# Minibinder swaps against a putative bacterial nucleic acid-binding protein

Target sequence: MNIIVDTSIVLAVALEEPEKTAIVEHTSGADISAPEVLTFEIGNALSAMCRRRQLSPEQVLAVHTVTQQIPIRLLSIDITGALNIALKFNIYAYDAYFLECAHTHGHPLMTLDRRMREVAAEMGIEVLE

Starting binder: MEEERLERLLERFRRTGKALRSELEELTLEQSERLIRAGIPEERRRQARRDWYEERHGRRRER

Structure prediction before any mutation:
């Protein structure tokens, strides 16, 4: 079984948030994939946390190390397809990259983002949890 | 990383927030998770992700 995860899922796990327990349960025995842009969004998120002084530079690097140790297969995406999704549903392109990835590969999506869950359902993408 | 070295790293990280890149590279996933829990209070971890989520969605006109 293959599951597409977005950045919200990875951050919840890497920061050891309460949602981690349920995420691990629902992904048990699955292969985890995401579009390659996941790595850039993680970097942007962690750098912003440091700029807000919520994490020190060393804490950012430690969290980033955790994200690199989660076994995630990185998939290429069709940018044109993703842009069509973003324009059709009036959502941010980064959200559309994950939706395009799930749709093209025929894999269910896991995300904590309510709007992404709504768009996925409208697209016929199975949404986990 | 060996458990004795890891315990010293965990204590230093908890007290000072400092860790070497070479030390981070030696950790298994479970050891890295222990480092995060030891060094960053749970409330701060939660707030950091919430603030990231709000910034992302506030600027993207989700409503």
């Amino acid at each position: 079984m293959n599951i597409i995860v977005d950045t919200s899922i990875v951050l919840a796990v890497a920061l050891e948030e309460p949602e981690k327990t349920a995420i691990v349960e629902h992904t048990s025995g699955a292969d985890i994939s995401a579009p390659e842009v996941l790595t850039f969004e993680i970097g942007n998120a962690l750098s912003a946390m440091c700029r807000r002084r919520q994490l020190s530079p060393e804490q950012v690097l430690a969290v980033h190390t955790v994200t690199q140790q989660i076994p995630i297969r990185l998939l290429s995406i069709d940018i044109t397809g993703a842009l069509n999704i973003a324009l059709k549903f009036n959502i941010y392109a980064y959200d559309a990259y994950f939706l395009e990835c799930a749709h093209t590969h025929g894999h269910p999506l896991m995300t904590l983002d309510r709007r992404m869950r709504e768009v996925a359902a409208e697209m016929g993408i199975e949404v986990l949890e | 990383m060996e458990e004795e070295r890891l315990e010293r790293l965990l204590e230093r990280f908890r007290r000072t927030g400092k860790a070497l890149r070479s030390e981070l590279e030696e950790l298994t996933l479970e050891q890295s998770e222990r480092l995060i829990r030891a060094g960053i209070p749970e409330e701060r971890r939660r707030q950091a992700r919430r603030d990231w989520y709000e910034e992302r969605h506030g600027r993207r006109r989700e409503r």

All structures and binding effects here are computed predictions, not measurements.

## I36H and R49H

In your opinion, do I36H and R49H push the binder's affinity up or down?

Prediction: Down.

Binder I36 lies against target E16, A62, V63 and V66, while binder R49 forms salt bridges with target E17 and E19. Histidine probably replaces neither the greasy surface nor the charge well, but this mutant's placement is uncertain. The starting binder remains the current lead.

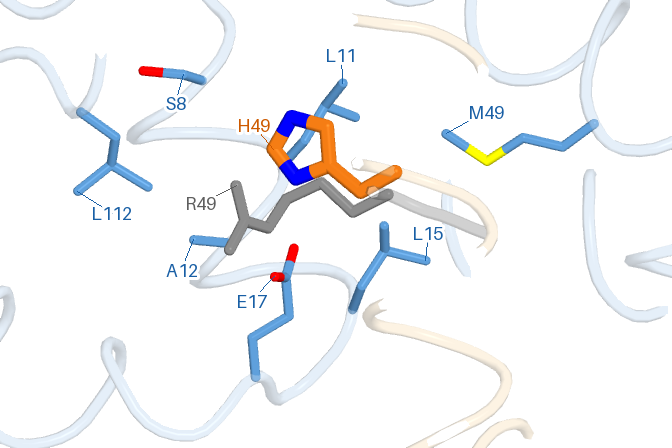
R49H near target L11, A12 and E17, with the old side chain gray, the new one orange and target residues blue. Only one of the repeated predictions is pictured each time, with dashes for its possible hydrogen bonds; the text follows the consensus of the predictions, so the two can differ.

## I36L and E55F

Can you tell me whether I36L and E55F affect binding?

Prediction: They seem to: binding weakens.

Leucine reshapes the side chain facing the target's A62, V63 and V66 patch, and phenylalanine cannot keep binder E55's salt bridge with target R52. Without a reliable model of the complex, either could be responsible.

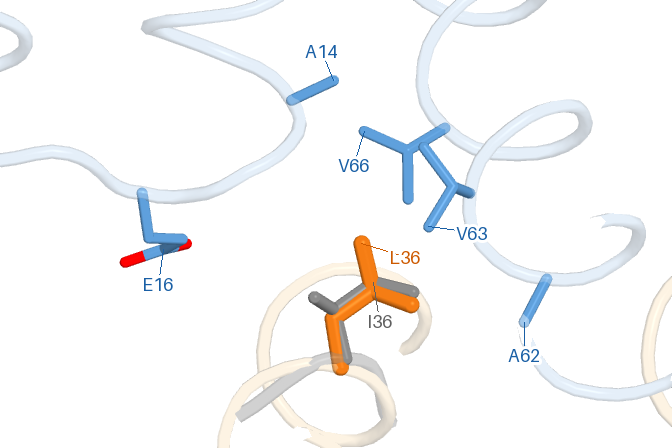
I36L beside target A62, V63 and V66.

## L20S and E33Q

How does the L20S, E33Q mutant bind compared with the current lead?

Prediction: More tightly, so both swaps carry forward.

Binder E33 pairs with target K20 but sits close to the negative target E16. Neutral glutamine gives up the salt bridge and still touches E16, plausibly with less repulsion. Binder loop position 20 has no lasting contact either way.

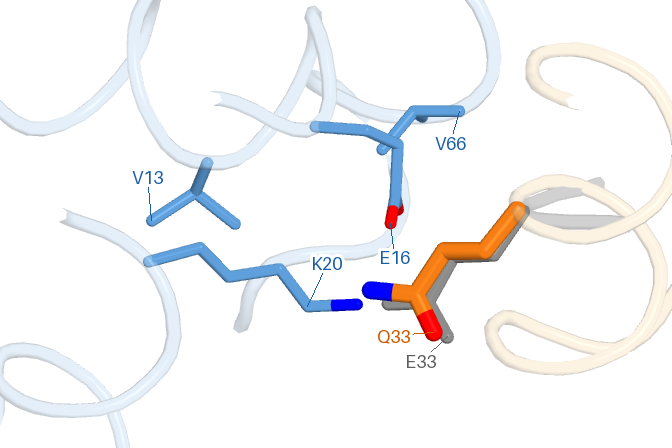
E33Q near target E16 and K20.

## G39A and R44M

Would you expect G39A and R44M to raise or lower affinity?

Prediction: Lower it.

Binder position 39 keeps its backbone hydrogen bond to target Q59, and methionine rests on target Q54 as arginine did. Binder D51 shifts its packing from target Q54 to R52. These small changes offer no clear explanation.

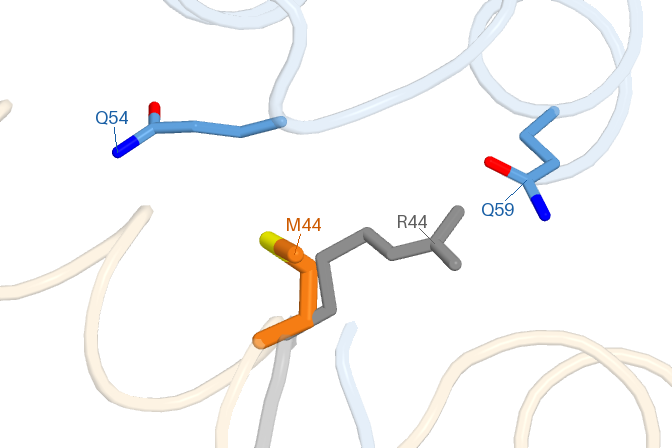
R44M beside target Q54 and Q59.

## G17E and Q33F

Do G17E and Q33F make a difference to binding?

Prediction: They don't appear to, and neither is kept.

The binder's new glutamate hydrogen-bonds to target S56 and Q59, and its phenylalanine adds contact with target V13 and V66. However, binder L24 leaves target L61 and binder I36 leaves target E16, so gains and losses may cancel.

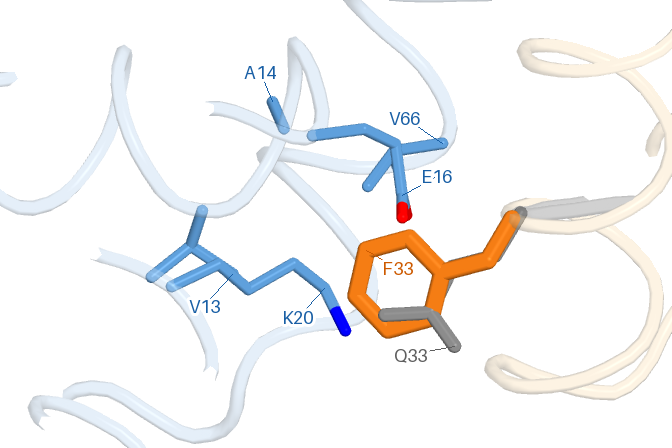
Q33F near target V13, E16 and V66.

## L24N and Q33Y

How would you describe binding with L24N and Q33Y?

Prediction: Weaker than the current lead's.

Small, polar asparagine retains target A62 but loses L61, probably covering this nonpolar spot poorly. Tyrosine trades target E16 for A14 and V66. Binder L27 and S32 also lose their hydrogen bonds to target Q69.

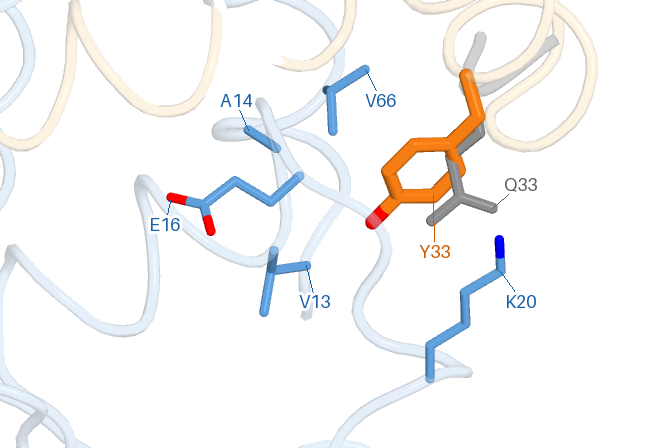
Q33Y near target A14, E16 and V66.

## R45K and Y53E

Which way do R45K and Y53E move affinity?

Prediction: Down.

Lysine preserves binder R45's packing and hydrogen bond to the backbone of target L15. Binder Y53 rests on target D113, whereas glutamate only grazes target S8. Replacing a ring with a negative charge near aspartate is the likelier cost.

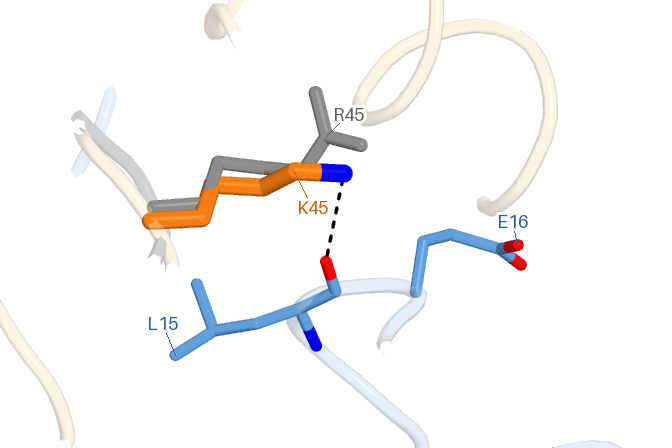
R45K beside target L15 and E16.

## R44W and R61F

Is binding affected by R44W and R61F?

Prediction: It seems so: binding weakens sharply.

Tryptophan hardly reaches target Q54, which binder R44 lay against. Phenylalanine gives the binder's tail new contacts with target L112 and D113, but binder R49 loses target A12, L15 and its E19 salt bridge. The tail's gains may come at helix 4's expense.

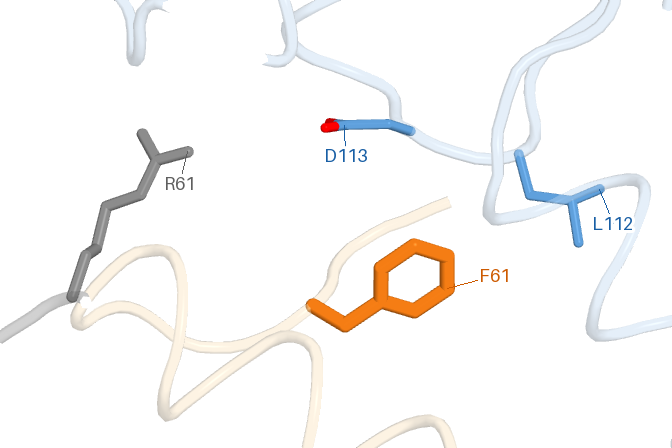
R61F near target L112 and D113, with the old binder laid onto the new pose.

## S32R and Q33E

How does the S32R, Q33E mutant compare with the current lead?

Prediction: It binds far more weakly.

Binder S32 hydrogen-bonds to target Q69, at a spot where long, charged arginine may fit badly. Q33E restores the negative charge beside target E16. Both explanations are tentative, since no dependable binding arrangement emerges.

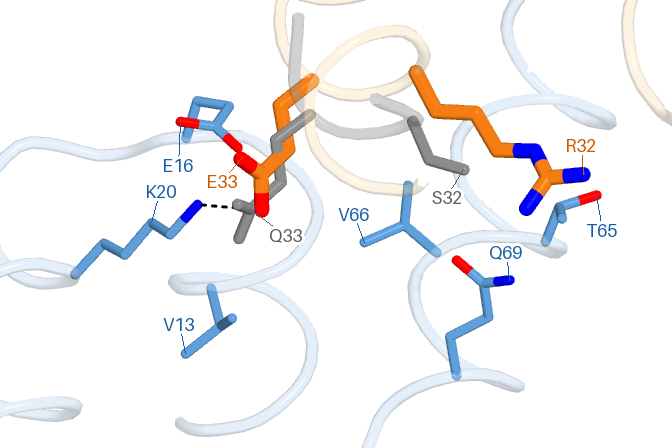
S32R and Q33E near target E16, K20, V66 and Q69.

## G39N and A48N

What is your view: do G39N and A48N send affinity up or down?

Prediction: Down, by a lot.

Binder G39 hydrogen-bonds through its backbone to target Q59, and binder A48 nestles against target M49 and Q54. Larger, polar asparagines may crowd these close approaches, though the mutant's position is too uncertain to confirm this.

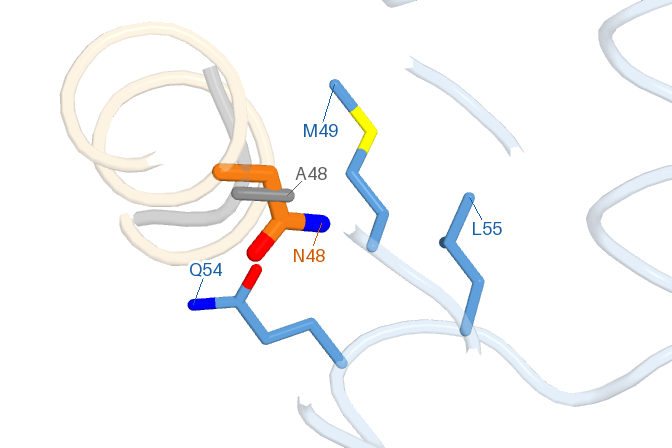
A48N beside target M49, Q54 and L55.

## R21T and R63I

Do R21T and R63I change how well the binder binds?

Prediction: Apparently not, so the current lead stays.

Neither binder arginine holds a persistent target contact. Threonine adds none, and isoleucine at the chain's end only brushes target N90 and Y92, which fits the small effect.

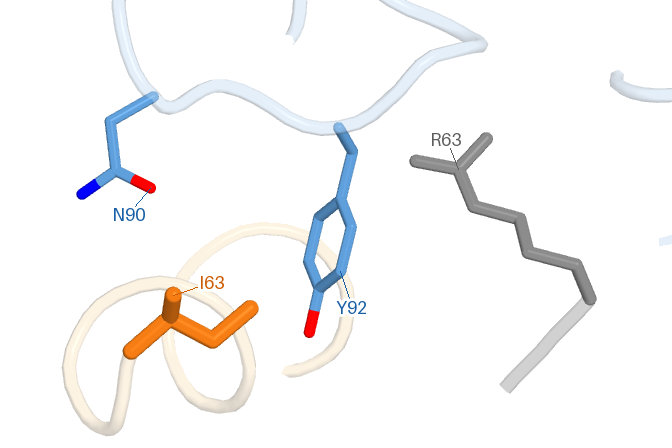
R63I near target N90 and Y92, with the old binder laid onto the new pose.

## L24F and L29T

How does binding with L24F and L29T compare with the current lead's?

Prediction: It is weaker.

Phenylalanine keeps target A62 but loses L61. Shorter threonine gives up most of binder L29's contact with target Q69, and binder L27's backbone hydrogen bond to Q69 disappears. This edge of the interface seems to loosen.

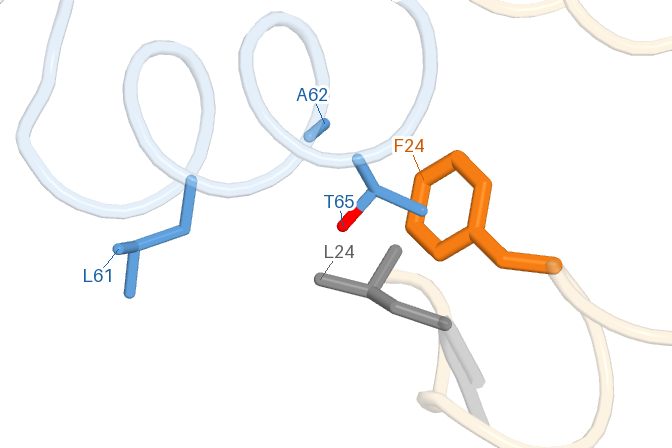
L24F beside target L61, A62 and T65.

## L24W and R49Y

Do you think L24W and R49Y push affinity up or down?

Prediction: Up, and both join the current lead.

Tryptophan spans target A62 and T65. Tyrosine sacrifices binder R49's salt bridges to target E17 and E19, but keeps the packing around L11, A12 and L15 and adds a hydrogen bond to the target's S8 backbone. A ring with a polar tip plausibly suits this largely nonpolar site, though the swaps are not tested separately.

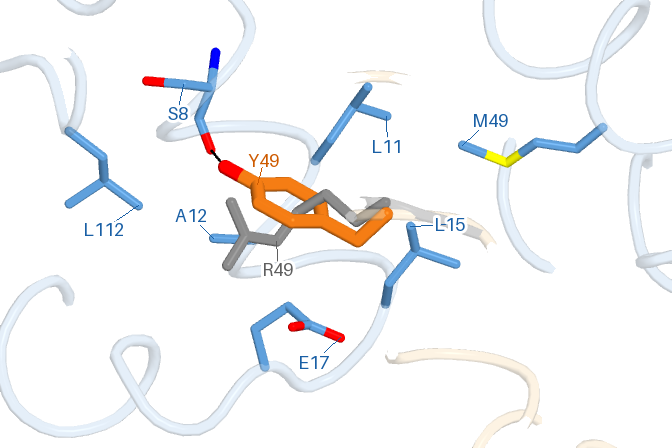
R49Y among target S8, L11, A12, L15 and E17.

## F13E and S32L

Would you say F13E and S32L affect binding?

Prediction: They seem to: binding improves, and both carry forward.

Leucine exchanges serine's hydrogen bond to target Q69 for packing against T65 and V66, and binder L29 now reaches target V66 too. Glutamate retains little of binder F13's contact with target Q59. The extra nonpolar coverage is the likelier benefit.

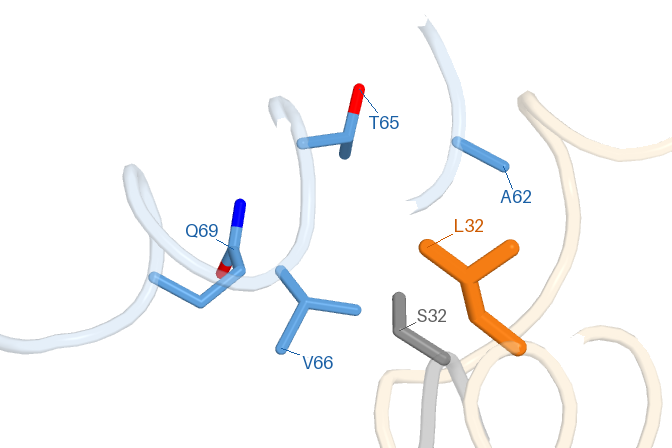
S32L beside target T65, V66 and Q69.

## A19G and R46K

How does the A19G, R46K mutant bind relative to the current lead?

Prediction: More weakly.

Binder position 19 only skims target E58 before and after, while lysine firms up a faint contact with target P18. Binder W24 loses target T65, perhaps because glycine makes the preceding loop more flexible.

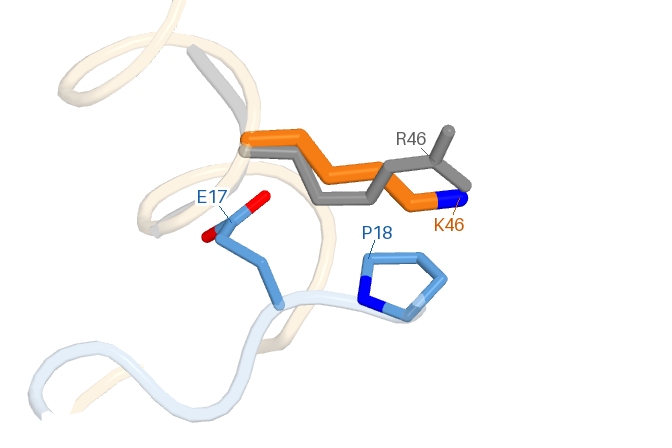
R46K near target E17 and P18.

## A19K and R37I

In which direction do A19K and R37I shift affinity?

Prediction: Steeply down.

Lysine loses alanine's faint contact with target E58. Isoleucine removes binder R37's salt bridge to target E16 and settles on target A62, V63 and V66, the patch binder I36 normally covers. Binder W24 loses its packing, suggesting that the helices shift.

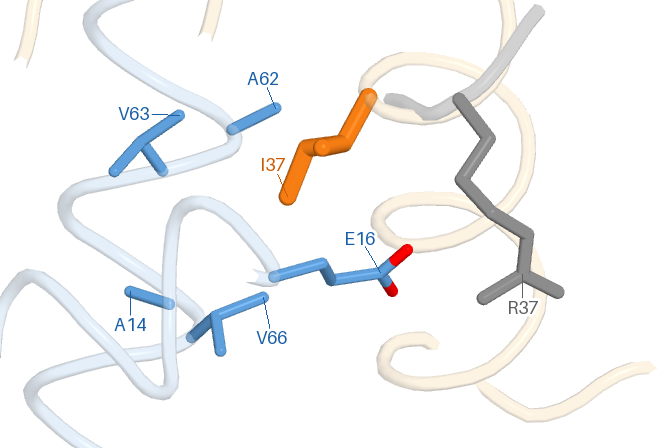
R37I near target E16, A62, V63 and V66.

## R45W and R63Q

Do R45W and R63Q have any effect on binding?

Prediction: It seems they do: binding weakens greatly.

Tryptophan still lies against target L15 but lacks binder R45's hydrogen bond to its backbone. Binder position 63 stays uninvolved, so the lost bond or the ring's bulk is the more plausible cause.

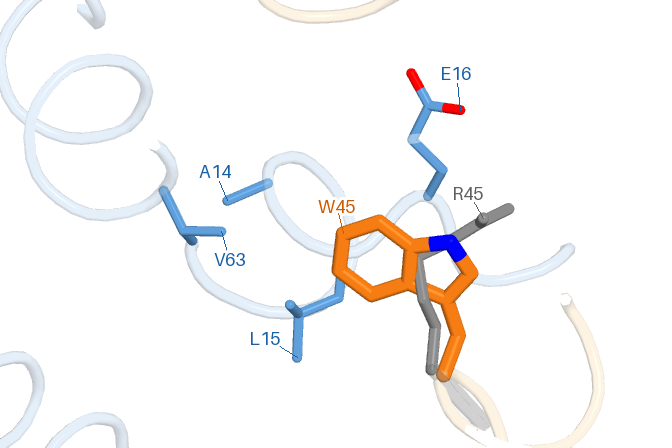
R45W beside target L15 and E16.

## E13S and W52Y

How would you rate the E13S, W52Y mutant against the current lead?

Prediction: It binds more weakly.

Tyrosine keeps binder W52's contacts with target T7, S8, L11, A45 and M49, even adding a hydrogen bond to the S8 backbone. Serine drops a marginal contact with target Q59. The contacts leave the result unexplained, though a smaller ring may fill the site less fully.

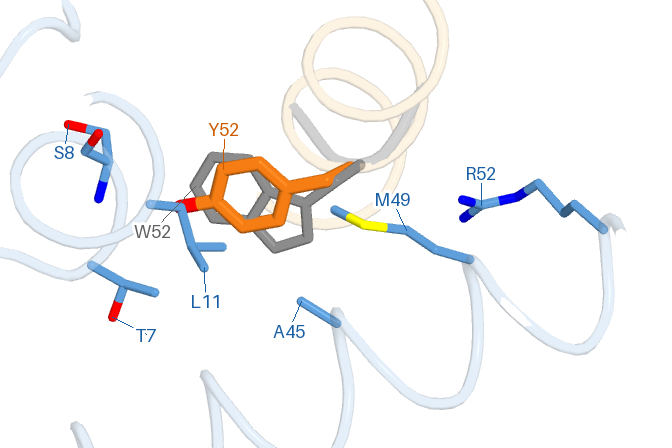
W52Y among target T7, S8, L11, A45 and M49.

## W24Y and H57L

Do you expect affinity to rise or fall with W24Y and H57L?

Prediction: It falls.

Tyrosine covers target L61 and A62 but misses T65. Leucine loses binder H57's contact with target D113, while binder Y53 and R56 lose hydrogen bonds to target D113 and Y94. Either end of the interface could account for the drop.

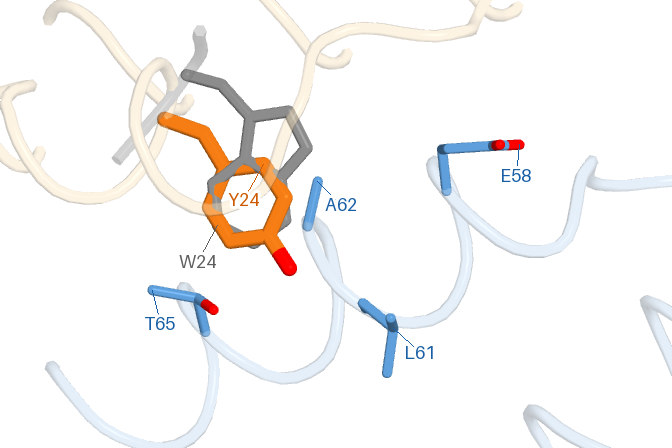
W24Y beside target L61, A62 and T65.

## The best design

The overall best carries F13E, L20S, L24W, S32L, E33Q and R49Y. It is predicted to bind far better than the starting binder, with a confidently modelled interface.

Final binder: MEEERLERLLERERRTGKASRSEWEELTLEQLQRLIRAGIPEERRRQAYRDWYEERHGRRRER

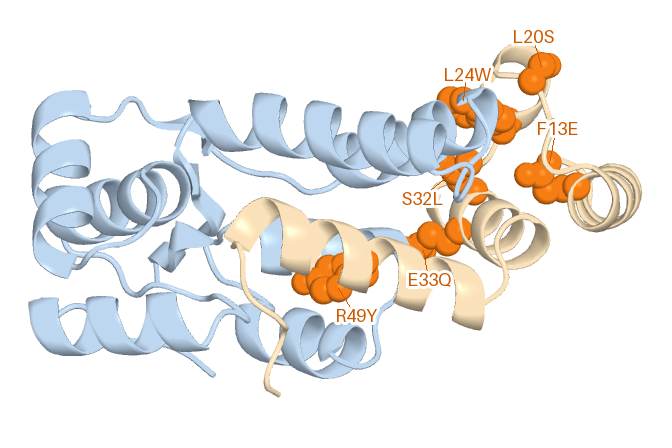
The final complex, with the target pale blue, the binder pale orange and side chains that differ from the start as orange spheres.

## What this target wants

The predictions favor nonpolar coverage of the target helix bearing L61, A62, V63, T65 and V66, supplied by binder W24, L29, L32 and I36. Only tryptophan reaches target T65 among the residues tried at binder position 24. On binder helix 4, they favor Y49 and W52 against the target surface around S8 and L11, with small residues kept at binder positions 39 and 48.

Polar contacts surround this packing. Binder R37 pairs with target E16, and binder R45 bonds to the target's L15 backbone. Binder E55 pairs with target R52, binder R56 with target E41 and D95, and binder Y53 and H57 meet target D113.

The predictions argue against an acidic residue at binder position 33 or 53, hydrophobic replacements for binder R37, R44 or R45, and arginine at binder position 32. Because swaps come in pairs, each preference remains an inference, and new contacts alone do not guarantee better predicted binding.